# Side-chain recognition in a minibinder for an ArpU family regulator

The target, an ArpU family phage packaging/lysis transcriptional regulator from Halobacteroidaceae, possibly a single domain of it: MANTKRKSDWYSKVVNHLLNYQEYKQRIEILKYKLDNKLETSAYSCSPGGSSKTNDIFDSTFEKVIDRLESDEAKEFREKSDIVNMIDIALNGLDSLEEYVIKRKYITGRNISDVEIYSDLDFGYSRQKYYDVKDEAIAKIARILGYV

The starting design, a 67-residue helical minibinder: SPEEIFFAALDRFNELYRLFKERTAEDDPEAAAKRKRQKELNQELLKSVGDPDAVRALLAEFKAVSQ

Co-folded model of the target and the binder:
């Protein structure tokens, strides 16, 4: 769908992905753990026991709920993994100063103030250079991701 | 304005520090002592936004340390 591509639209989408990047990685690890453990422990099989009519209905309903949850979790795992992989690819497209600024602002610092970054002598460039680098990095990520 | 003087000084601090790091060794004790003083002066600068006379004095000292 060809939307109106205002800077505010793609800029916010990139920033949101960057701010959530670490949480997405943690969520992926939890989902992997859940899916691996559920596949290894099928302790809720009621099939071997003799079943009443009520038990058969409950077992079928229980299995449908479990199947739906595992399908939803597998889908979420793939979706979050895709987002993280795309962000990793986009970050690899940045030069070292761009990567430093993006990681410091949105990933490690979780949106700390711009002043805290460009007033740190280890940054070593002007205030104007900081904003130019940040804006170009976000635009580059947006282009790599296909949002512009 | 006091804010303009502050941001100009901050830009100059950053530039001088970067150039100083490029021409000195990280493990040189004399350069390391100067970098420590530069960081102290930077912290003083951040407290001096509304005081252009203090900003000018800090910049002069930062330039001297950065020689």
């Amino acid at each position: 769908m060809a939307n109106t591509k205002r800077k505010s639209d793609w800029y916010s989408k990139v920033v949101n992905h960057l701010l959530n990047y670490q949480e997405y990685k943690q969520r992926i690890e939890i989902l992997k753990y859940k899916l691996d453990n559920k596949l290894e422990t099928s302790a809720y099989s009621c099939s071997p026991g003799g079943s009443s009519k009520t038990n058969d209905i409950f077992d079928s309903t229980f299995e449908k709920v479990i199947d739906r949850l595992e399908s939803d979790e597998a889908k979420e795992f793939r979706e979050k993994s895709d987002i993280v992989n795309m962000i990793d690819i986009a970050l690899n497209g940045l030069d070292s100063l761009e990567e430093y600024v993006i990681k410091r602002k949105y990933i490690t610092g979780r949106n700390i103030s711009d002043v805290e970054i460009y007033s740190d002598l280890d940054f070593g460039y002007s205030r104007q250079k900081y904003y130019d680098v940040k804006d170009e990095a976000i635009a580059k990520i947006a282009r790599i991701l296909g949002y512009v | 304005s006091p804010e303009e003087i502050f941001f100009a000084a901050l830009d100059r601090f950053n530039e001088l520090y970067r150039l100083f790091k490029e021409r000195t060794a990280e493990d040189d004790p004399e350069a390391a002592a100067k970098r420590k003083r530069q960081k102290e002066l930077n912290q003083e600068l951040l407290k001096s936004v509304g005081d252009p006379d203090a900003v000018r004095a800090l910049l002069a000292e930062f330039k001297a340390v950065s020689q």

The site runs from Y118 to R127 of the target. Y118, S119, L121, D122, F123 and R127 lie in helices, while D120, G124, Y125 and S126 lie in loops. All lower residue numbers belong to the binder.

At the start, binder helix 1 lays F7, L10, D11, N14, Y17 and R18 along this stretch. Helix 2 contributes K39, N42 and L46, and helix 3 adds F62. All structures and outcomes here are computed, and none has been tested by experiment.

1. F13M+R18F scores far below the starting design. In helix 1, F13 only grazes the target's L121, while R18 lies against G124 and Y125 and hydrogen-bonds to the G124 backbone. The variant cannot be placed reliably. Phenylalanine has no side-chain donor for that bond, a plausible cause, though methionine may share responsibility.

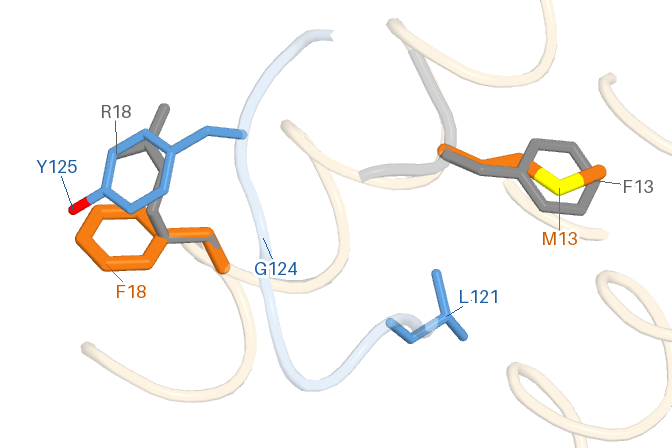
R18F+F13M overlaid on the earlier pose near L121, G124 and Y125, with old side chains gray, new ones orange and target residues blue. Here and below, any dashes link polar atoms that lie close in one sampled model; the discussion ignores those that don't recur across predictions.

2. N42W+L46A is predicted to be severely damaging. N42 hydrogen-bonds to the S119 backbone and rests against L121, and L46 covers S119. The variant's position is uncertain, but tryptophan may be too bulky for the first role and alanine too short for the second.

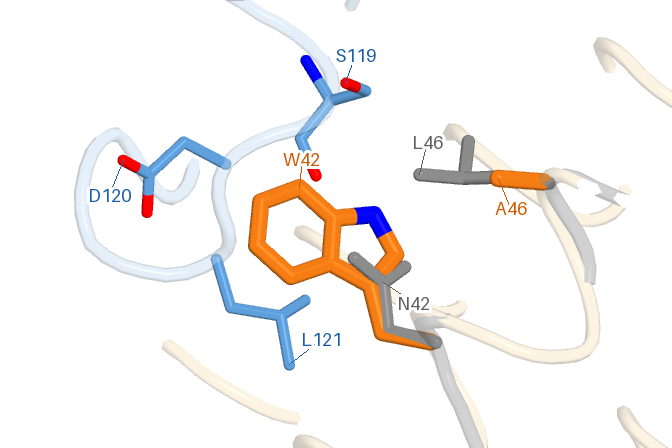
N42W+L46A overlaid on the earlier pose beside S119, D120 and L121.

3. F7L+L10F is far less likely to bind, by the model. F7 normally meets Y118 and R127, and L10 meets Y118 and S119. Exchanging them preserves composition yet leaves no dependable binding arrangement, suggesting that the placement of bulk matters as well as hydrophobicity.

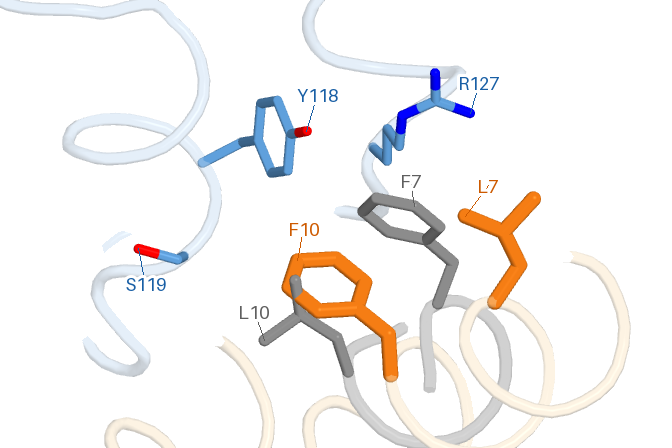
L10F+F7L with the target's Y118, S119 and R127.

4. E15Y+K39Y is predicted to destabilize the complex greatly. E15 only brushes G124, whereas K39 forms a salt bridge with D122. Tyrosine cannot supply that charge pairing, but with no reliable structure, the lost charge cannot be separated from the burden of two new rings.

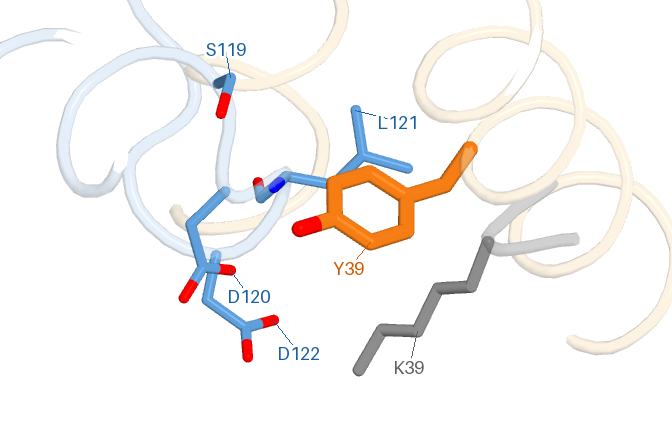
K39Y overlaid on the earlier pose near S119, D120, L121 and D122.

5. L10I+F13I scores below the starting design. Both substitutions put β-branched side chains into helix 1, where L10 meets Y118 and S119 and F13 skims L121. The placement becomes uncertain, so the contacts do not reveal which substitution is responsible.

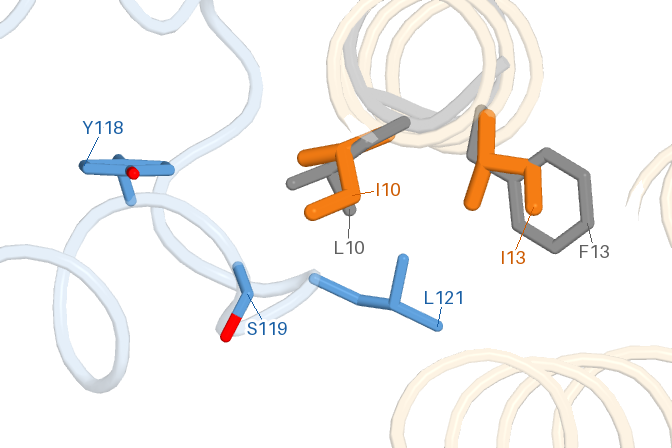
L10I+F13I with Y118, S119 and L121.

6. L10I+K39L is predicted to be advantageous and becomes the best design so far. I10 keeps leucine's contacts with Y118 and S119. Position 39 trades its D122 salt bridge for nonpolar contact with L121, which may account for the gain. That bridge is evidently dispensable, and the acceptance of I10 casts suspicion on F13I in step 5.

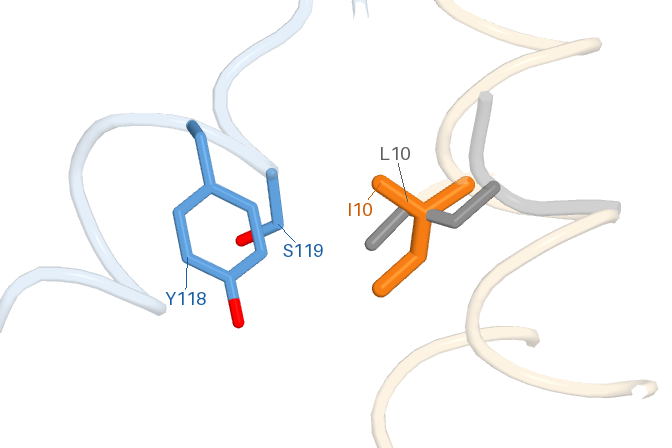
L10I beside Y118 and S119.

7. F7Q+F13L+N42E scores far below the best design so far, with no reliable placement. It removes the rings facing Y118 and R127 and bordering L121. It also replaces N42 with a carboxylate, which cannot donate a hydrogen bond to the S119 backbone. That is a reasonable suspect, though none of the three is tested alone.

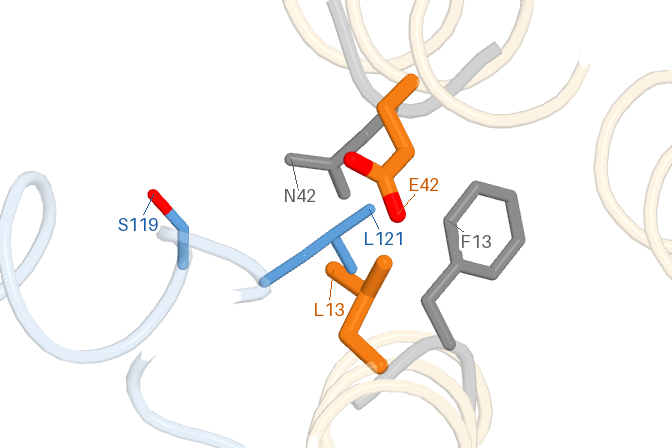
F13L+N42E overlaid on the earlier pose near S119 and L121.

8. A25G+N42H is more likely to bind, by the model, and both substitutions are carried forward. Position 25 lies in a loop and has no steady target contact before or after. H42 keeps the S119 backbone bond and the L121 contact, roles suited to a flat ring that can donate a hydrogen bond. Elsewhere, I10 loses its packing on Y118, and L39 and F62 loosen from L121. These contacts do not explain the gain.

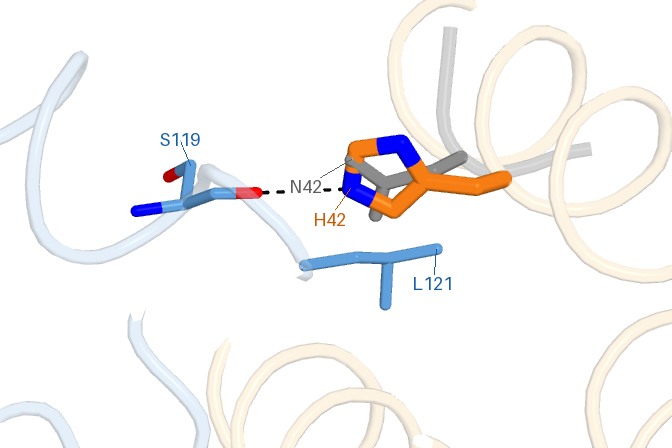
N42H beside S119 and L121.

9. F7R+I10V is predicted to be highly damaging. F7 lies against Y118 and R127, and I10 against S119. Arginine would bring positive charge close to R127, while valine shortens the reach toward S119. Either could explain why the variant finds no clear position.

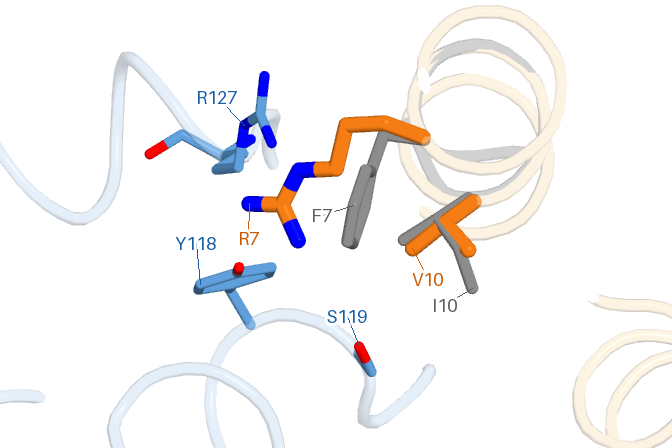
F7R+I10V overlaid on the earlier pose near Y118, S119 and R127.

10. D11T+L46F scores far below the best design so far and cannot be placed with confidence. D11 touches S126 and hydrogen-bonds to the R127 backbone, and an uncharged, branched threonine may not reproduce that geometry. L46 now only grazes S119, but a larger ring there could still disturb the fit.

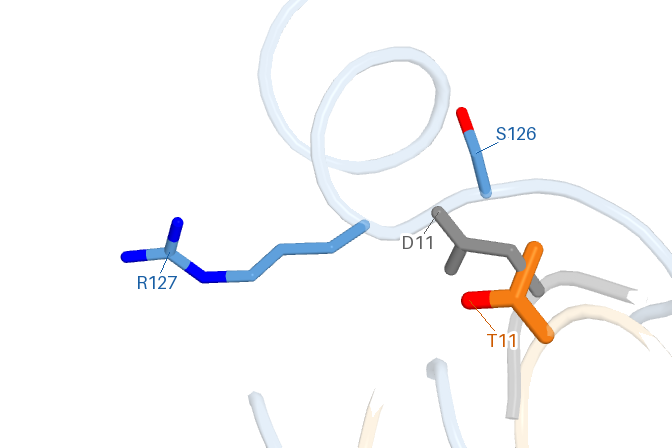
D11T beside S126 and R127.

11. H42N+L46Q is less likely to bind, by the model. N42 makes the same contacts as histidine, Q46 adds a hydrogen bond to S119, and I10 and F62 regain their packing on Y118 and L121. However, R18 stops packing against G124, and a salt bridge that K21 makes with D122 in the best design so far disappears. Those losses may outweigh the gains.

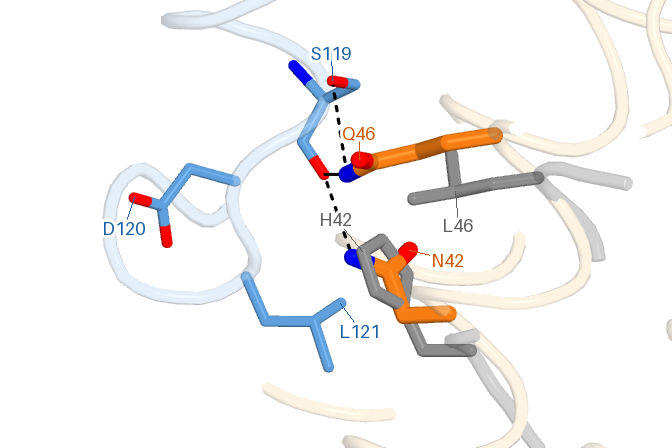
H42N+L46Q with S119, D120 and L121.

12. F13I+N14I+K21L is predicted to destabilize the complex severely. F13 by now rests against L121, and K21 pairs with D122. N14 hydrogen-bonds to the backbones of Y118 and Y125 while fitting against G124 and Y125. Aliphatic side chains can replace neither those bonds nor the salt bridge, which may be why no reliable structure emerges.

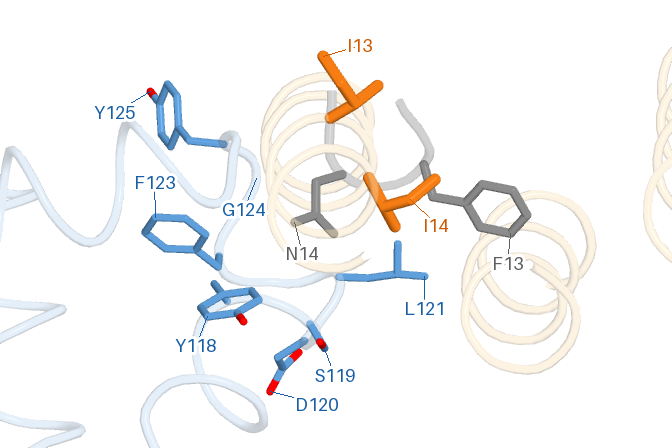
N14I+F13I overlaid on the earlier pose among Y118, S119, D120, L121, F123, G124 and Y125.

13. F13S+Y17W scores far below the best design so far. Both original rings press on L121. Serine removes much of that nonpolar surface, and tryptophan needs more room than tyrosine. The arrangement becomes uncertain, consistent with a need for well-fitted cover around this leucine.

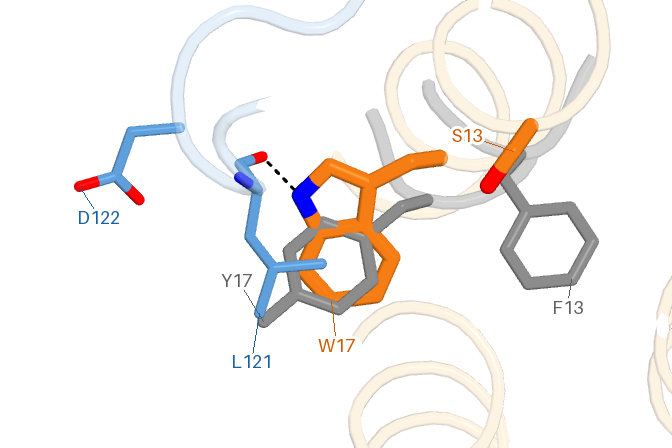
Y17W+F13S near L121 and D122.

14. Y17F+F62V is far less likely to bind, by the model. Y17 loses only its hydroxyl, and F62 merely brushes L121, yet the variant has no dependable placement. The contacts offer little explanation, although F62 may also support the binder's own fold.

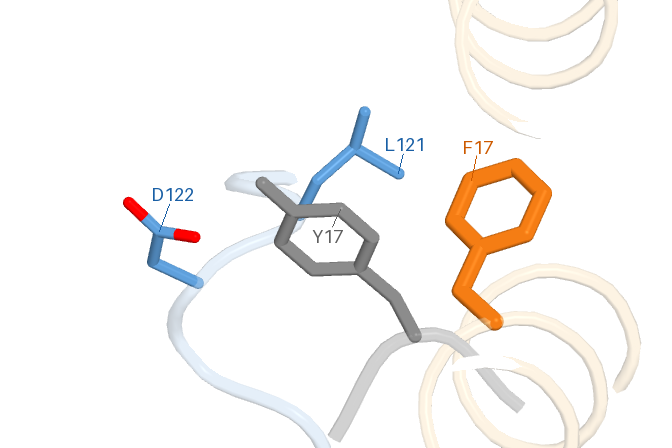
Y17F near L121 and D122.

15. L39T+F62A is predicted to be damaging. T39 grazes L121 much as leucine does, while A62 gives up phenylalanine's faint contact with it. So little changes at the interface that the cost may lie in packing between the binder's helices.

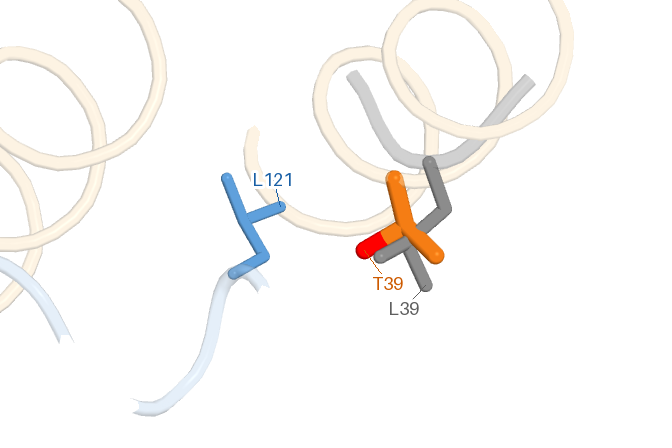
L39T beside L121.

16. F7Q+I10L+L39K is predicted to stabilize the complex and becomes the best design so far. Q7 keeps the contact with R127 but loses Y118. The other two substitutions restore starting residues: L10 meets S119, and K39 grazes L121 without recovering its salt bridge. A neutral polar amide may suit R127, but the contacts do not establish the source of the gain. F7Q's presence here suggests that F13L or N42E drove the loss in step 7.

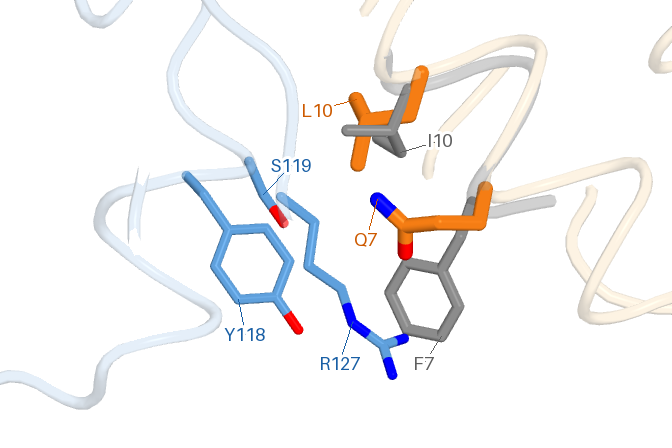
F7Q+I10L with Y118, S119 and R127.

17. K21R+L46F scores far below the best design so far, and its placement is unreliable. Arginine keeps the charge that K21 offers D122, though with a different shape. L46F, at the edge of S119, also features in step 10, making it the stronger suspect without isolating it.

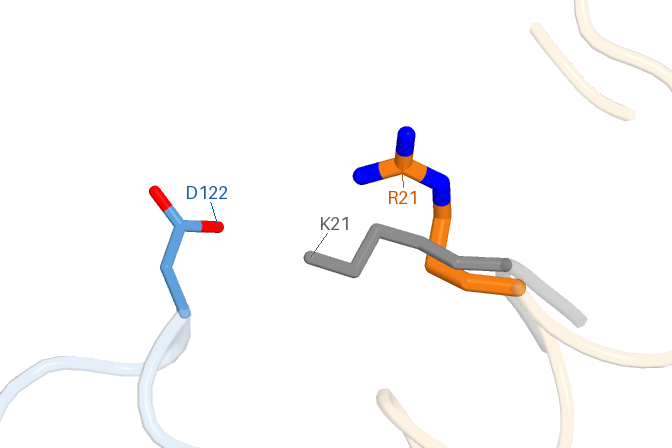
K21R beside D122.

18. D11V+R18I+H42E is predicted to be severely damaging. The original residues hydrogen-bond to the backbones of R127, G124 and S119, respectively. Valine and isoleucine have no polar side-chain groups, and glutamate is a poor substitute for a donor. Losing these anchors together plausibly explains the lack of a reliable structure.

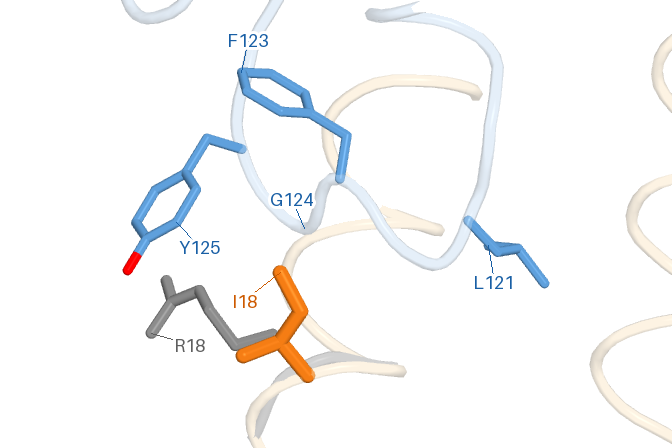
R18I overlaid on the earlier pose near L121, F123, G124 and Y125.

The best design overall comes from step 16: SPEEIFQAALDRFNELYRLFKERTGEDDPEAAAKRKRQKELHQELLKSVGDPDAVRALLAEFKAVSQ

It differs from the start by F7Q+A25G+N42H, scores far above it and has a confidently predicted interface.

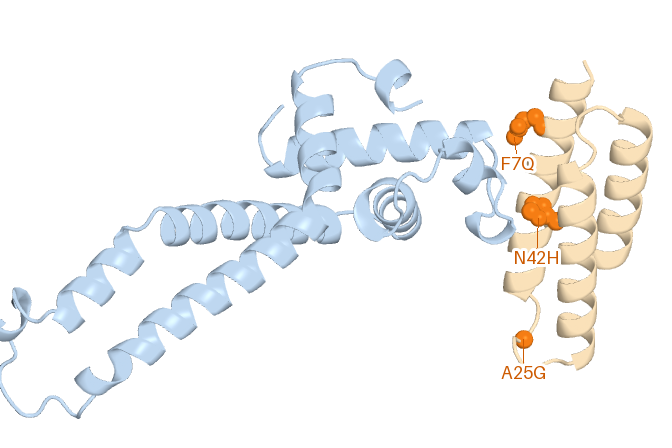
The final complex, with the target pale blue, the binder pale orange and side chains that differ from the start as orange spheres.

The predictions favor a binder that recognizes this target's backbone with polar side chains. N14 bonds to Y118 and Y125, D11 to R127, and R18 to G124. Position 42 needs a compact donor for S119, with histidine favored over asparagine in the combinations tried. Around L121, the favored cover comes from the rings of F13, Y17 and H42. K21 supplies the positive charge for D122, leucine or isoleucine at position 10 meets S119, and glutamine at position 7 suits R127.

The predictions disfavor nonpolar replacements for the backbone anchors, glutamate or tryptophan at position 42, arginine at 7, phenylalanine at 10 or 46, and smaller residues at 13 or 62. Because every substitution comes with at least one other, these preferences remain inferences from combinations.